Side chain changes in a minibinder for fowlpox FPV230

The surface that this binder covered on FPV230, a putative ankyrin repeat protein from Fowlpox virus, was mostly helical. A stretch rich in leucine, isoleucine and valine ran through it, bordered by lysines and by loops carrying asparagines. The binder was a helical miniprotein of 93 residues that met this surface mainly with its first, second and fifth helices. All structures and effects on binding described here were inferred by computation, and none was observed in an experiment.

Target sequence: MENELKLYYAVSSQNENLVIQLLNKGYNPNAINRFKYMIPLHKAVECRNVDITKHLLSNGADANVRDFLGLGVFHILSMFSSLPELKDILHNTEGTFVLCKYNYAPLEEDYEVKTLEIARMLFISKANINMTSKLGSTPLHIASKYNNKTMVKFFLERGADINILDSNNNTPLIYAVCSVIRLYLKCY

Starting binder: SEFSEYAAQFTYKLIKKIKKRRENGDMSEEEFFEMVKKKAPNPEGFEKFEKDLDEEFKDIDEEELKELKKDPAFRDAVDHLSIIFKALKEQNQ

The predicted pose of the binder on its target:
């Protein structure tokens, strides 16, 4: 029980050396508490920590692990916008609004490079590009809603299915149009 | 590119429709979503969407569109949508 949380907190604190030590001691990277929300791999991806993500995957972390909302690593990686103007817009839309509100304004210059490097590692590790959340959202729905062009391009180049309908019977196109039009109208 | 021009014309026409509607009062989120959804293609109808798009773009003010294309926010919207329009055409042929 407490052992599963030690690895998560090491990842959350970005302590790479402690993550390595815990993995070498045999801590299970796939040990998830019964509430399914303190998932080491998801936290590493959320933080865009390339090295910790690599250590977890190299030690058998399941690239298709799902949280209590059915979100996978590509959903988490897509829940980001470099456009702070989308903060208020994203707060009250479908499905993932509570988890999304803190991932809309990166300050780091190499954020895109880290995102793509992590995305490639996850793809090589067989993470499902078309994974549907409990609300039927694919990573492409999320990336479109967040105006995350980097991840939209990444998914489409690797064969993501743009025609999947979420629980509202919407394709990613609707969310892309809404996000860009709301952004433009808010600025003007 | 072909899709960049389609995205620009689509975004321009939609912005103009919404601005004209807002001249008559505030637009609810439900009304905004319905206006957008009416213009977006469904999964089985991209060929119809292309035909409807060509019809709706006959009366573009090219001077106004040219000025809008200088706006970084407009260009960002166009870039995002052009990627998606291209994928829609490729996957629904």
């Amino acid at each position: 029980m407490e052992n599963e949380l030690k690895l998560y907190y090491a990842v959350s604190s970005q302590n790479e050396n402690l993550v390595i030590q815990l993995l070498n001691k045999g801590y299970n990277p796939n040990a998830i508490n019964r509430f399914k929300y303190m998932i080491p791999l998801h936290k590493a991806v959320e933080c865009r920590n390339v090295d910790i993500t690599k250590h977890l995957l190299s030690n058998g972390a399941d690239a298709n692990v799902r949280d209590f909302l059915g979100l996978g690593v590509f959903h988490i990686l897509s829940m980001f916008s470099s456009l702070p103007e989308l903060k208020d817009i994203l707060h009250n839309t479908e499905g993932t609004f509570v988890l999304c509100k803190y991932n809309y304004a990166p300050l780091e210059e190499d954020y895109e490079v880290k995102t793509l490097e992590i995305a490639r590692m996850l793809f090589i590790s067989k993470a499902n590009i078309n994974m549907t959340s409990k609300l039927g959202s694919t990573p492409l729905h999320i990336a479109s809603k967040y105006n995350n062009k980097t991840m939209v391009k990444f998914f489409l180049e690797r064969g993501a299915d743009i025609n999947i309908l979420d629980s509202n019977n919407n394709t990613p196109l609707i969310y892309a149009v809404c996000s860009v039009i709301r952004l433009y109208l808010k600025c003007y | 590119s072909e899709f960049s021009e389609y995205a620009a014309q689509f975004t321009y026409k939609l912005i103009k429709k919404i601005k004209k509607r807002r001249e008559n009062g505030d637009m609810s989120e439900e009304e905004f979503f319905e206006m957008v959804k009416k213009k977006a293609p469904n999964p089985e109808g991209f060929e119809k969407f292309e035909k409807d798009l060509d019809e709706e773009f006959k009366d573009i003010d090219e001077e106004e569109l040219k000025e809008l294309k200088k706006d970084p926010a407009f260009r960002d919207a166009v870039d995002h949508l052009s990627i998606i329009f291209k994928a829609l055409k490729e996957q629904n042929q």

Each step was compared with the parent sequence, meaning the best design up to that point. Substitutions were carried forward only when they improved on it.

The first step was Q91T, in helix 5, where the glutamine hydrogen bonded to the backbone of target A160 and I162. Computed binding went down. Threonine only grazed target I162 and N163, probably being too short to reach those backbone groups, and the neighboring bond from binder N92 to target N163 also disappeared.

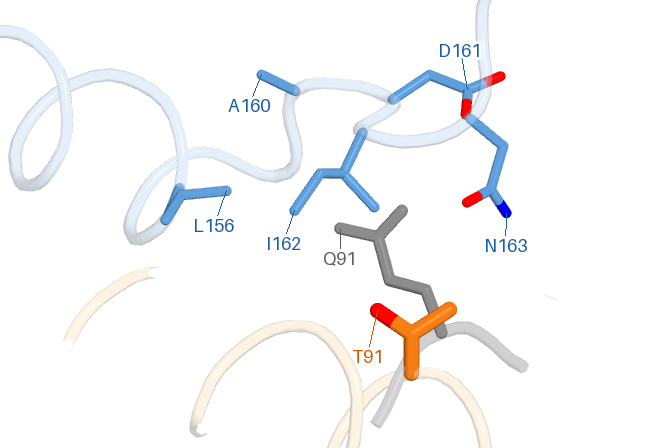
Q91T near target A160, I162 and N163, with the old side chain in gray, the new one in orange and target residues in blue. Each close-up shows one of several predicted models, with close polar atoms joined by dashes; some don't hold up in repeat predictions, and the text doesn't count them.

I18V shortened a helix 1 side chain that rested on target L185. Predicted binding stayed about the same. Valine still reached L185, so the extra carbon of isoleucine appeared dispensable.

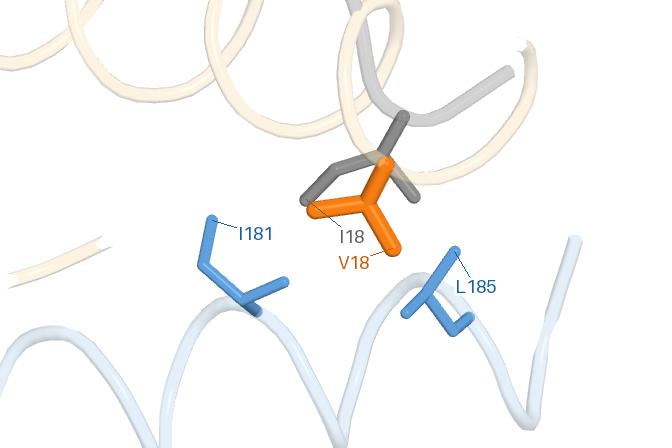
I18V beside target I181 and L185.

In helix 2, K37Q replaced a lysine that hydrogen bonded to target N170 and lay against I174. The substitution was expected to help, and it entered the parent sequence. Glutamine touched the target only lightly. Elsewhere, binder I18 gained contact with target I181, while binder E29 traded its salt bridge to target R182 for packing against L185. These mixed changes did not clearly explain the gain.

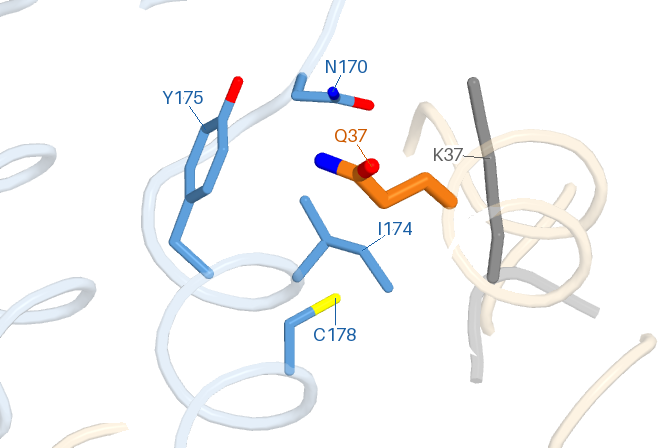
K37Q near target N170, I174, Y175 and C178, with the old binder laid onto the new pose.

P41S changed a helix 2 proline that skimmed the target loop around N169 and N170. Computed binding went up, and serine was kept. It made little contact itself, but binder L14 now reached target V180, and binder R22 bonded to the backbone of target Y184. Removing proline's rigid ring may have let the binder settle more comfortably.

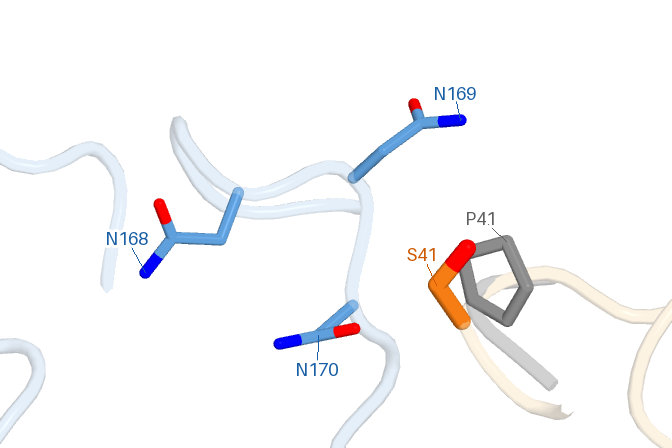
P41S beside target N168, N169 and N170.

The next step paired I18M with H80N. The isoleucine touched target I181, while the helix 5 histidine sat among target S144, N147, K149 and A176. Together the substitutions were expected to hurt badly. Methionine spread across target I181, Y184 and L185, and asparagine bonded to N147 but no longer packed against S144 or A176. An underfilled histidine site was a plausible cause, though this step could not separate the two changes.

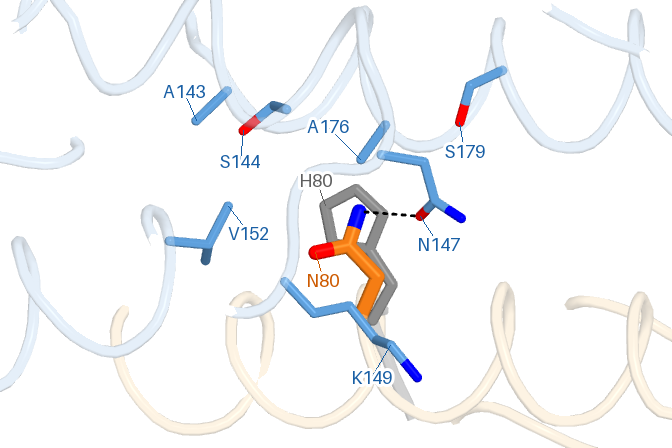
H80N among target S144, N147, K149 and A176.

D79Y put an aromatic ring in place of a helix 5 aspartate lying against target K149. Computed binding fell. Tyrosine kept that contact, but it removed a negative charge that probably suited the lysine, and binder R22 lost its bonds to the target backbone.

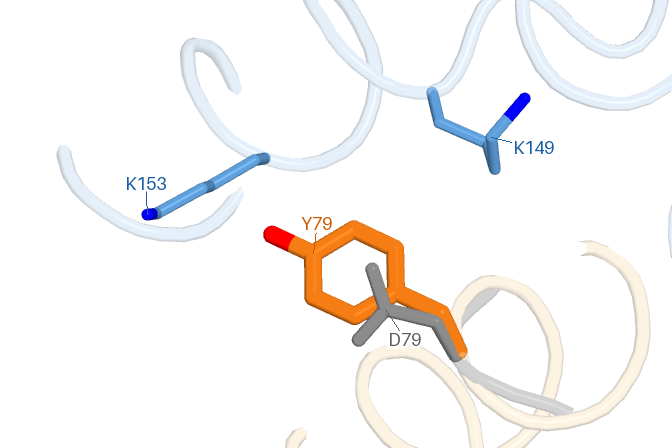
D79Y beside target K149 and K153.

Further along helix 5, I84Y replaced an isoleucine nestled against target I162 and L173. This was expected to hurt. Tyrosine touched more of the target, including V152, P172 and A176, and bonded to S144, but binder D76 lost its hydrogen bond to target N147. The large ring may have fitted only by disturbing its surroundings.

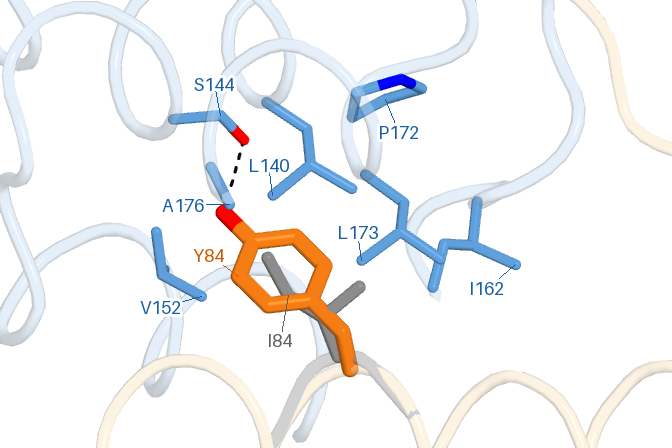
I84Y among target S144, V152, I162, P172, L173 and A176.

A40G and F74K came together. The helix 2 alanine brushed target I174, and the helix 5 phenylalanine bonded through its backbone to target Y184. With both changes, computed binding dropped. Lysine lay along target L183 and Y184, while glycine made only faint contacts. Glycine could have loosened its helix, or losing the aromatic ring could have weakened the binder's own packing, but neither was tested alone.

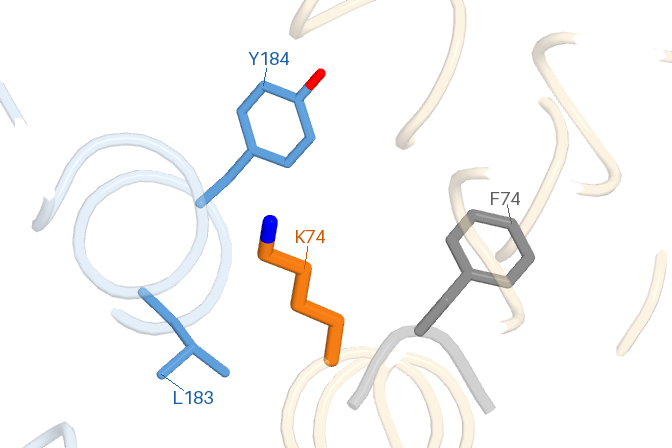
F74K beside target L183 and Y184.

T11M lengthened a helix 1 residue that just reached target V180. It made little difference to predicted binding. Methionine settled against V180 while binder L14 lost its contact there, suggesting that one contact had simply replaced another.

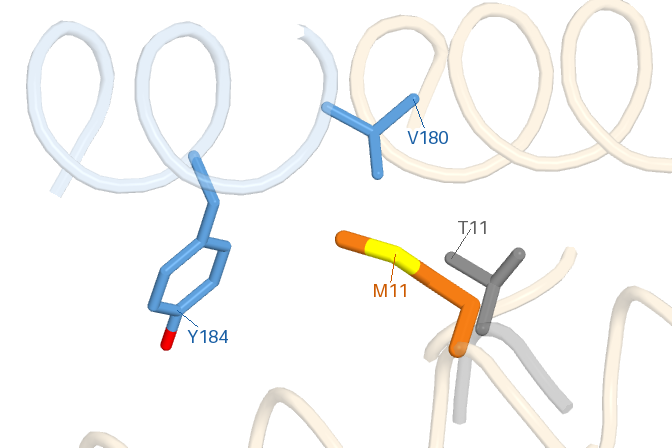
T11M near target V180 and Y184.

F33I and A73M were then made together. The helix 2 phenylalanine covered target C178, I181 and R182, and the helix 5 alanine lay at the fringe of target L183, Y184 and Y188. Computed binding rose, and both joined the parent sequence. Isoleucine retained the ring's contacts and added target L185, while methionine pressed against L183, Y184 and C187. Either could have improved the nonpolar fit.

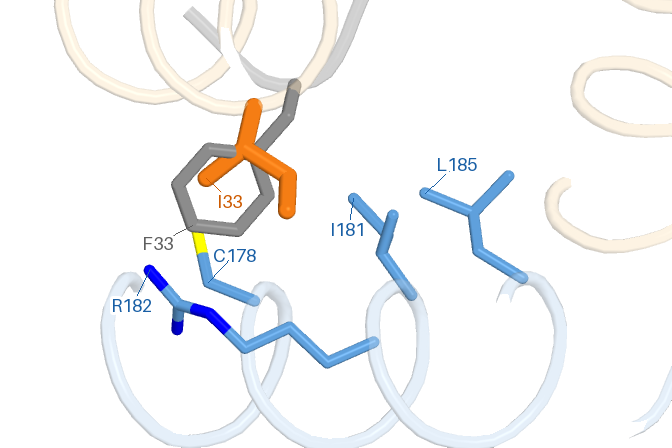
F33I against target C178, I181, R182 and L185.

I83W enlarged a helix 5 side chain that rested on target K149 and K153. The change was expected to hurt. Tryptophan reached target K153, L156 and E157 but left K149, and binder D76 lost its bond to target N147. A compact side chain seemed better matched to the hydrocarbon stems of the two lysines.

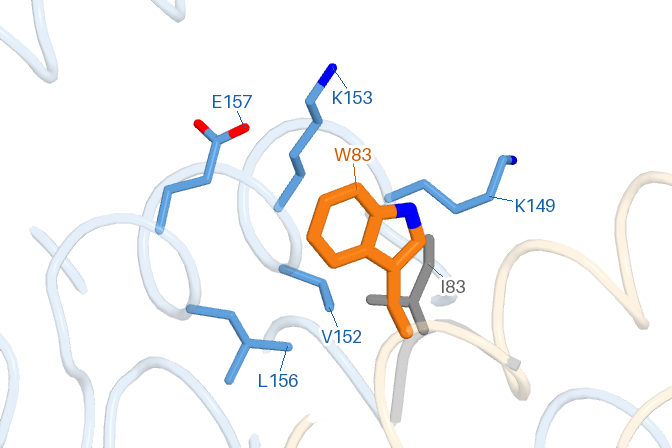
I83W near target K149, K153, L156 and E157.

S41G removed a serine side chain that lightly touched target N168, N169 and N170. Computed binding held roughly level, so serine stayed. Glycine formed backbone hydrogen bonding with target T171, to no net benefit. That both residues served about equally suggested the earlier gain had come from losing proline.

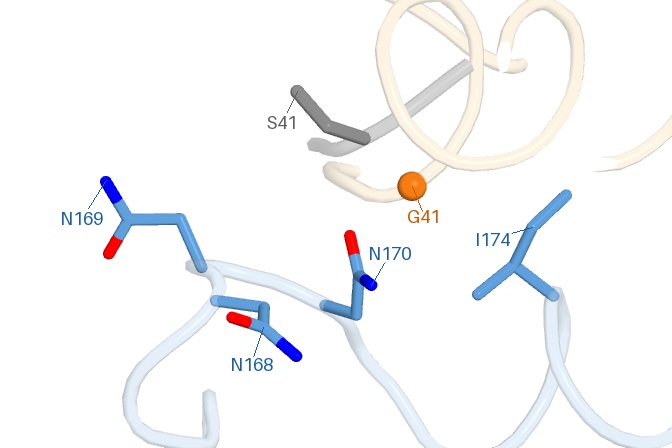
S41G near target N168, N169, N170 and I174.

M73A restored the original alanine in place of the methionine lying on target L183, Y184 and C187. Predicted binding hardly moved, and the parent sequence kept methionine. Alanine gave up most of that packing without evident cost, which pointed to F33I as the useful half of the earlier pair.

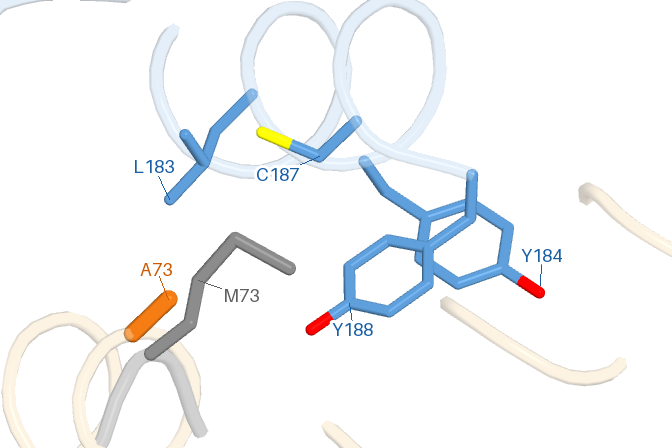
M73A beside target L183, Y184, C187 and Y188.

E29D was combined with L88Q. The helix 2 glutamate touched target L185, and the helix 5 leucine touched I162 and L173. The pair was expected to neither help nor hurt appreciably. Aspartate stayed against target L185, while glutamine exchanged nonpolar packing for a hydrogen bond to N163. That may have been an even trade, although the two substitutions could also have offset each other.

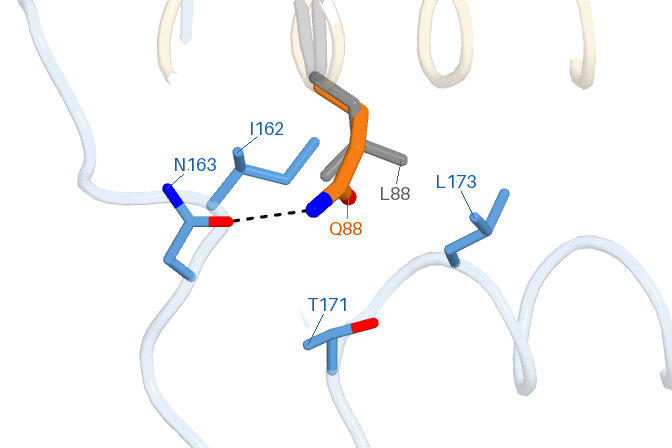
L88Q among target I162, N163, T171 and L173.

I83Y placed tyrosine where isoleucine met target K149 and K153. Computed binding declined. Like tryptophan, tyrosine held on to K153 and lost K149, supporting the idea that a large aromatic ring was the wrong shape to span both lysines.

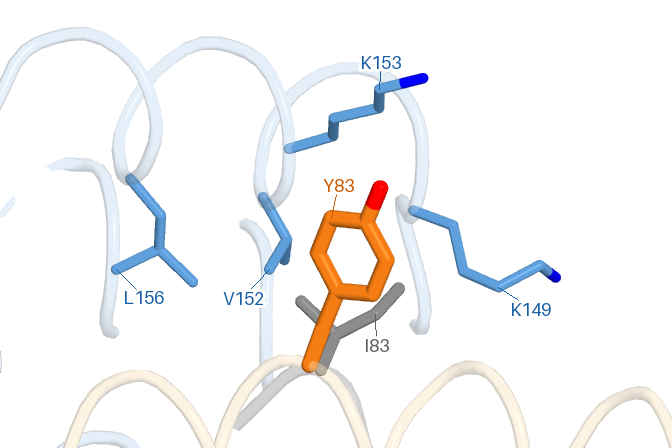
I83Y near target K149, V152, K153 and L156.

R22D reversed the charge of a helix 1 arginine that lay against target L185 and Y188 and bonded to their backbones. Predicted binding was essentially unchanged. Aspartate made no lasting contact with the target, but binder R21 moved against L185, perhaps making up for part of the loss.

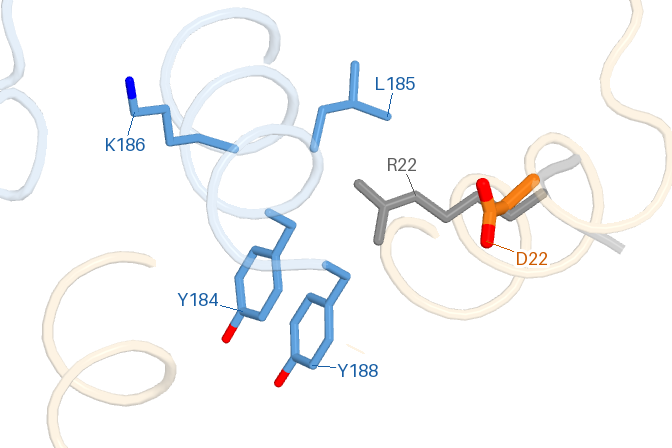
R22D near target Y184, L185, K186 and Y188.

Also in helix 1, F10W enlarged the ring that sat on target V177. It was expected to hurt. Tryptophan still touched V177, and the contacts offered no clear explanation. The bigger ring may have been harder to accommodate between the binder's helices.

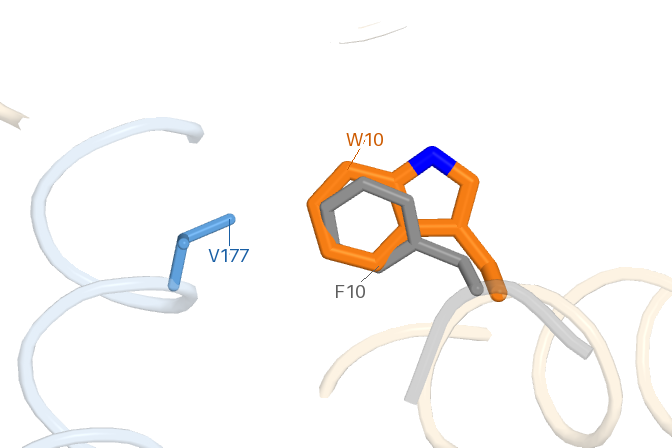
F10W beside target V177.

D71Q and D76Y removed two negative charges. Binder D71, in a loop, grazed target Y184. Binder D76, in helix 5, touched target L83, hydrogen bonded to N147 and formed a salt bridge with K149. Computed binding went down. Glutamine had no stable target contact, while tyrosine bonded to target S82 and the backbone of N147 and lay against L83 and K149. Loss of the salt bridge was a likely cause, though neither substitution was isolated.

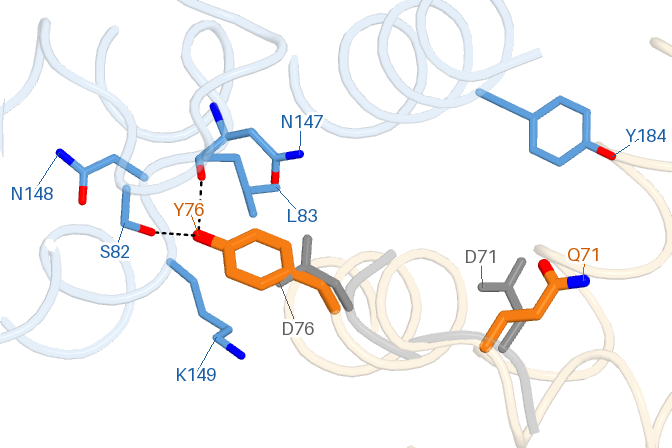
D76Y and D71Q with target S82, L83, N147, K149 and Y184.

H80Q replaced the histidine that bonded to the backbone of target S144 and fitted among S144, N147, K149 and A176. This substitution was expected to hurt. Glutamine kept the backbone bond and added one to target N147, but binder D76 lost its own bond to N147, and binder L81 lost contact with target V177. Taken with the earlier pair containing H80N, this suggested that the ring filled the site better than an amide did.

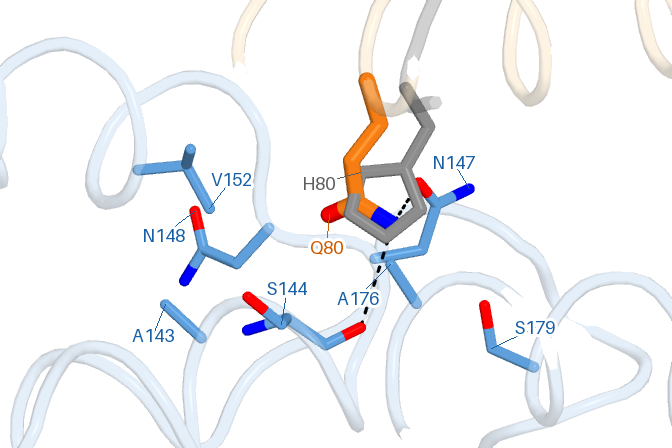
H80Q among target S144, N147, V152 and A176.

The best design overall carried F33I, K37Q, P41S and A73M. Its computed binding was far better than that of the starting binder, and its interface was predicted with confidence.

Final binder: SEFSEYAAQFTYKLIKKIKKRRENGDMSEEEFIEMVQKKASNPEGFEKFEKDLDEEFKDIDEEELKELKKDPMFRDAVDHLSIIFKALKEQNQ

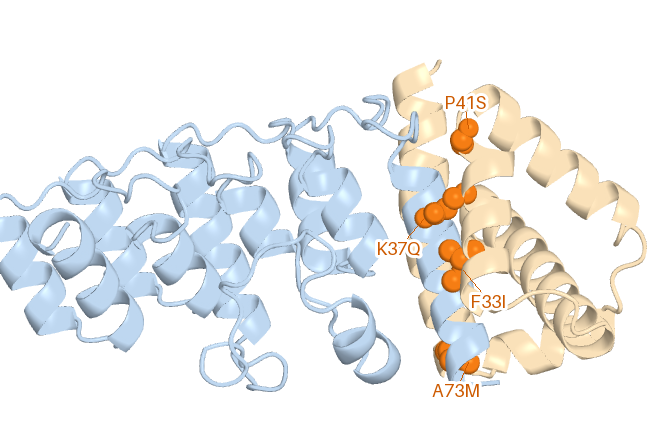
The final complex, with the target in pale blue, the binder in pale orange and the side chains that differ from the start as orange spheres.

The predictions favored a binder that covered the target's nonpolar stretch from L173 to L185 with closely fitting hydrophobic side chains. Binder F10, L14, I15 and I18 supplied these from helix 1, and F32, I33 and V36 from helix 2, with isoleucine apparently preferable to phenylalanine at 33. From helix 5, binder L81, I84 and F85 continued the cover. Helix 2 also did better with glutamine than lysine at 37, and with a small residue in place of proline at 41.

At the polar rim, the predictions favored histidine at binder position 80, aspartate at 79 and probably 76 beside target K149, isoleucine at binder 83 across the two target lysines, and a glutamine at binder 91 long enough to reach the target backbone. Binder positions 11, 18, 22 and 73 each tolerated the single substitution tried against the parent sequence. The main thing to avoid was added aromatic bulk at binder positions 10, 79, 83 and 84, where computed binding fell even when the new ring touched more of the target.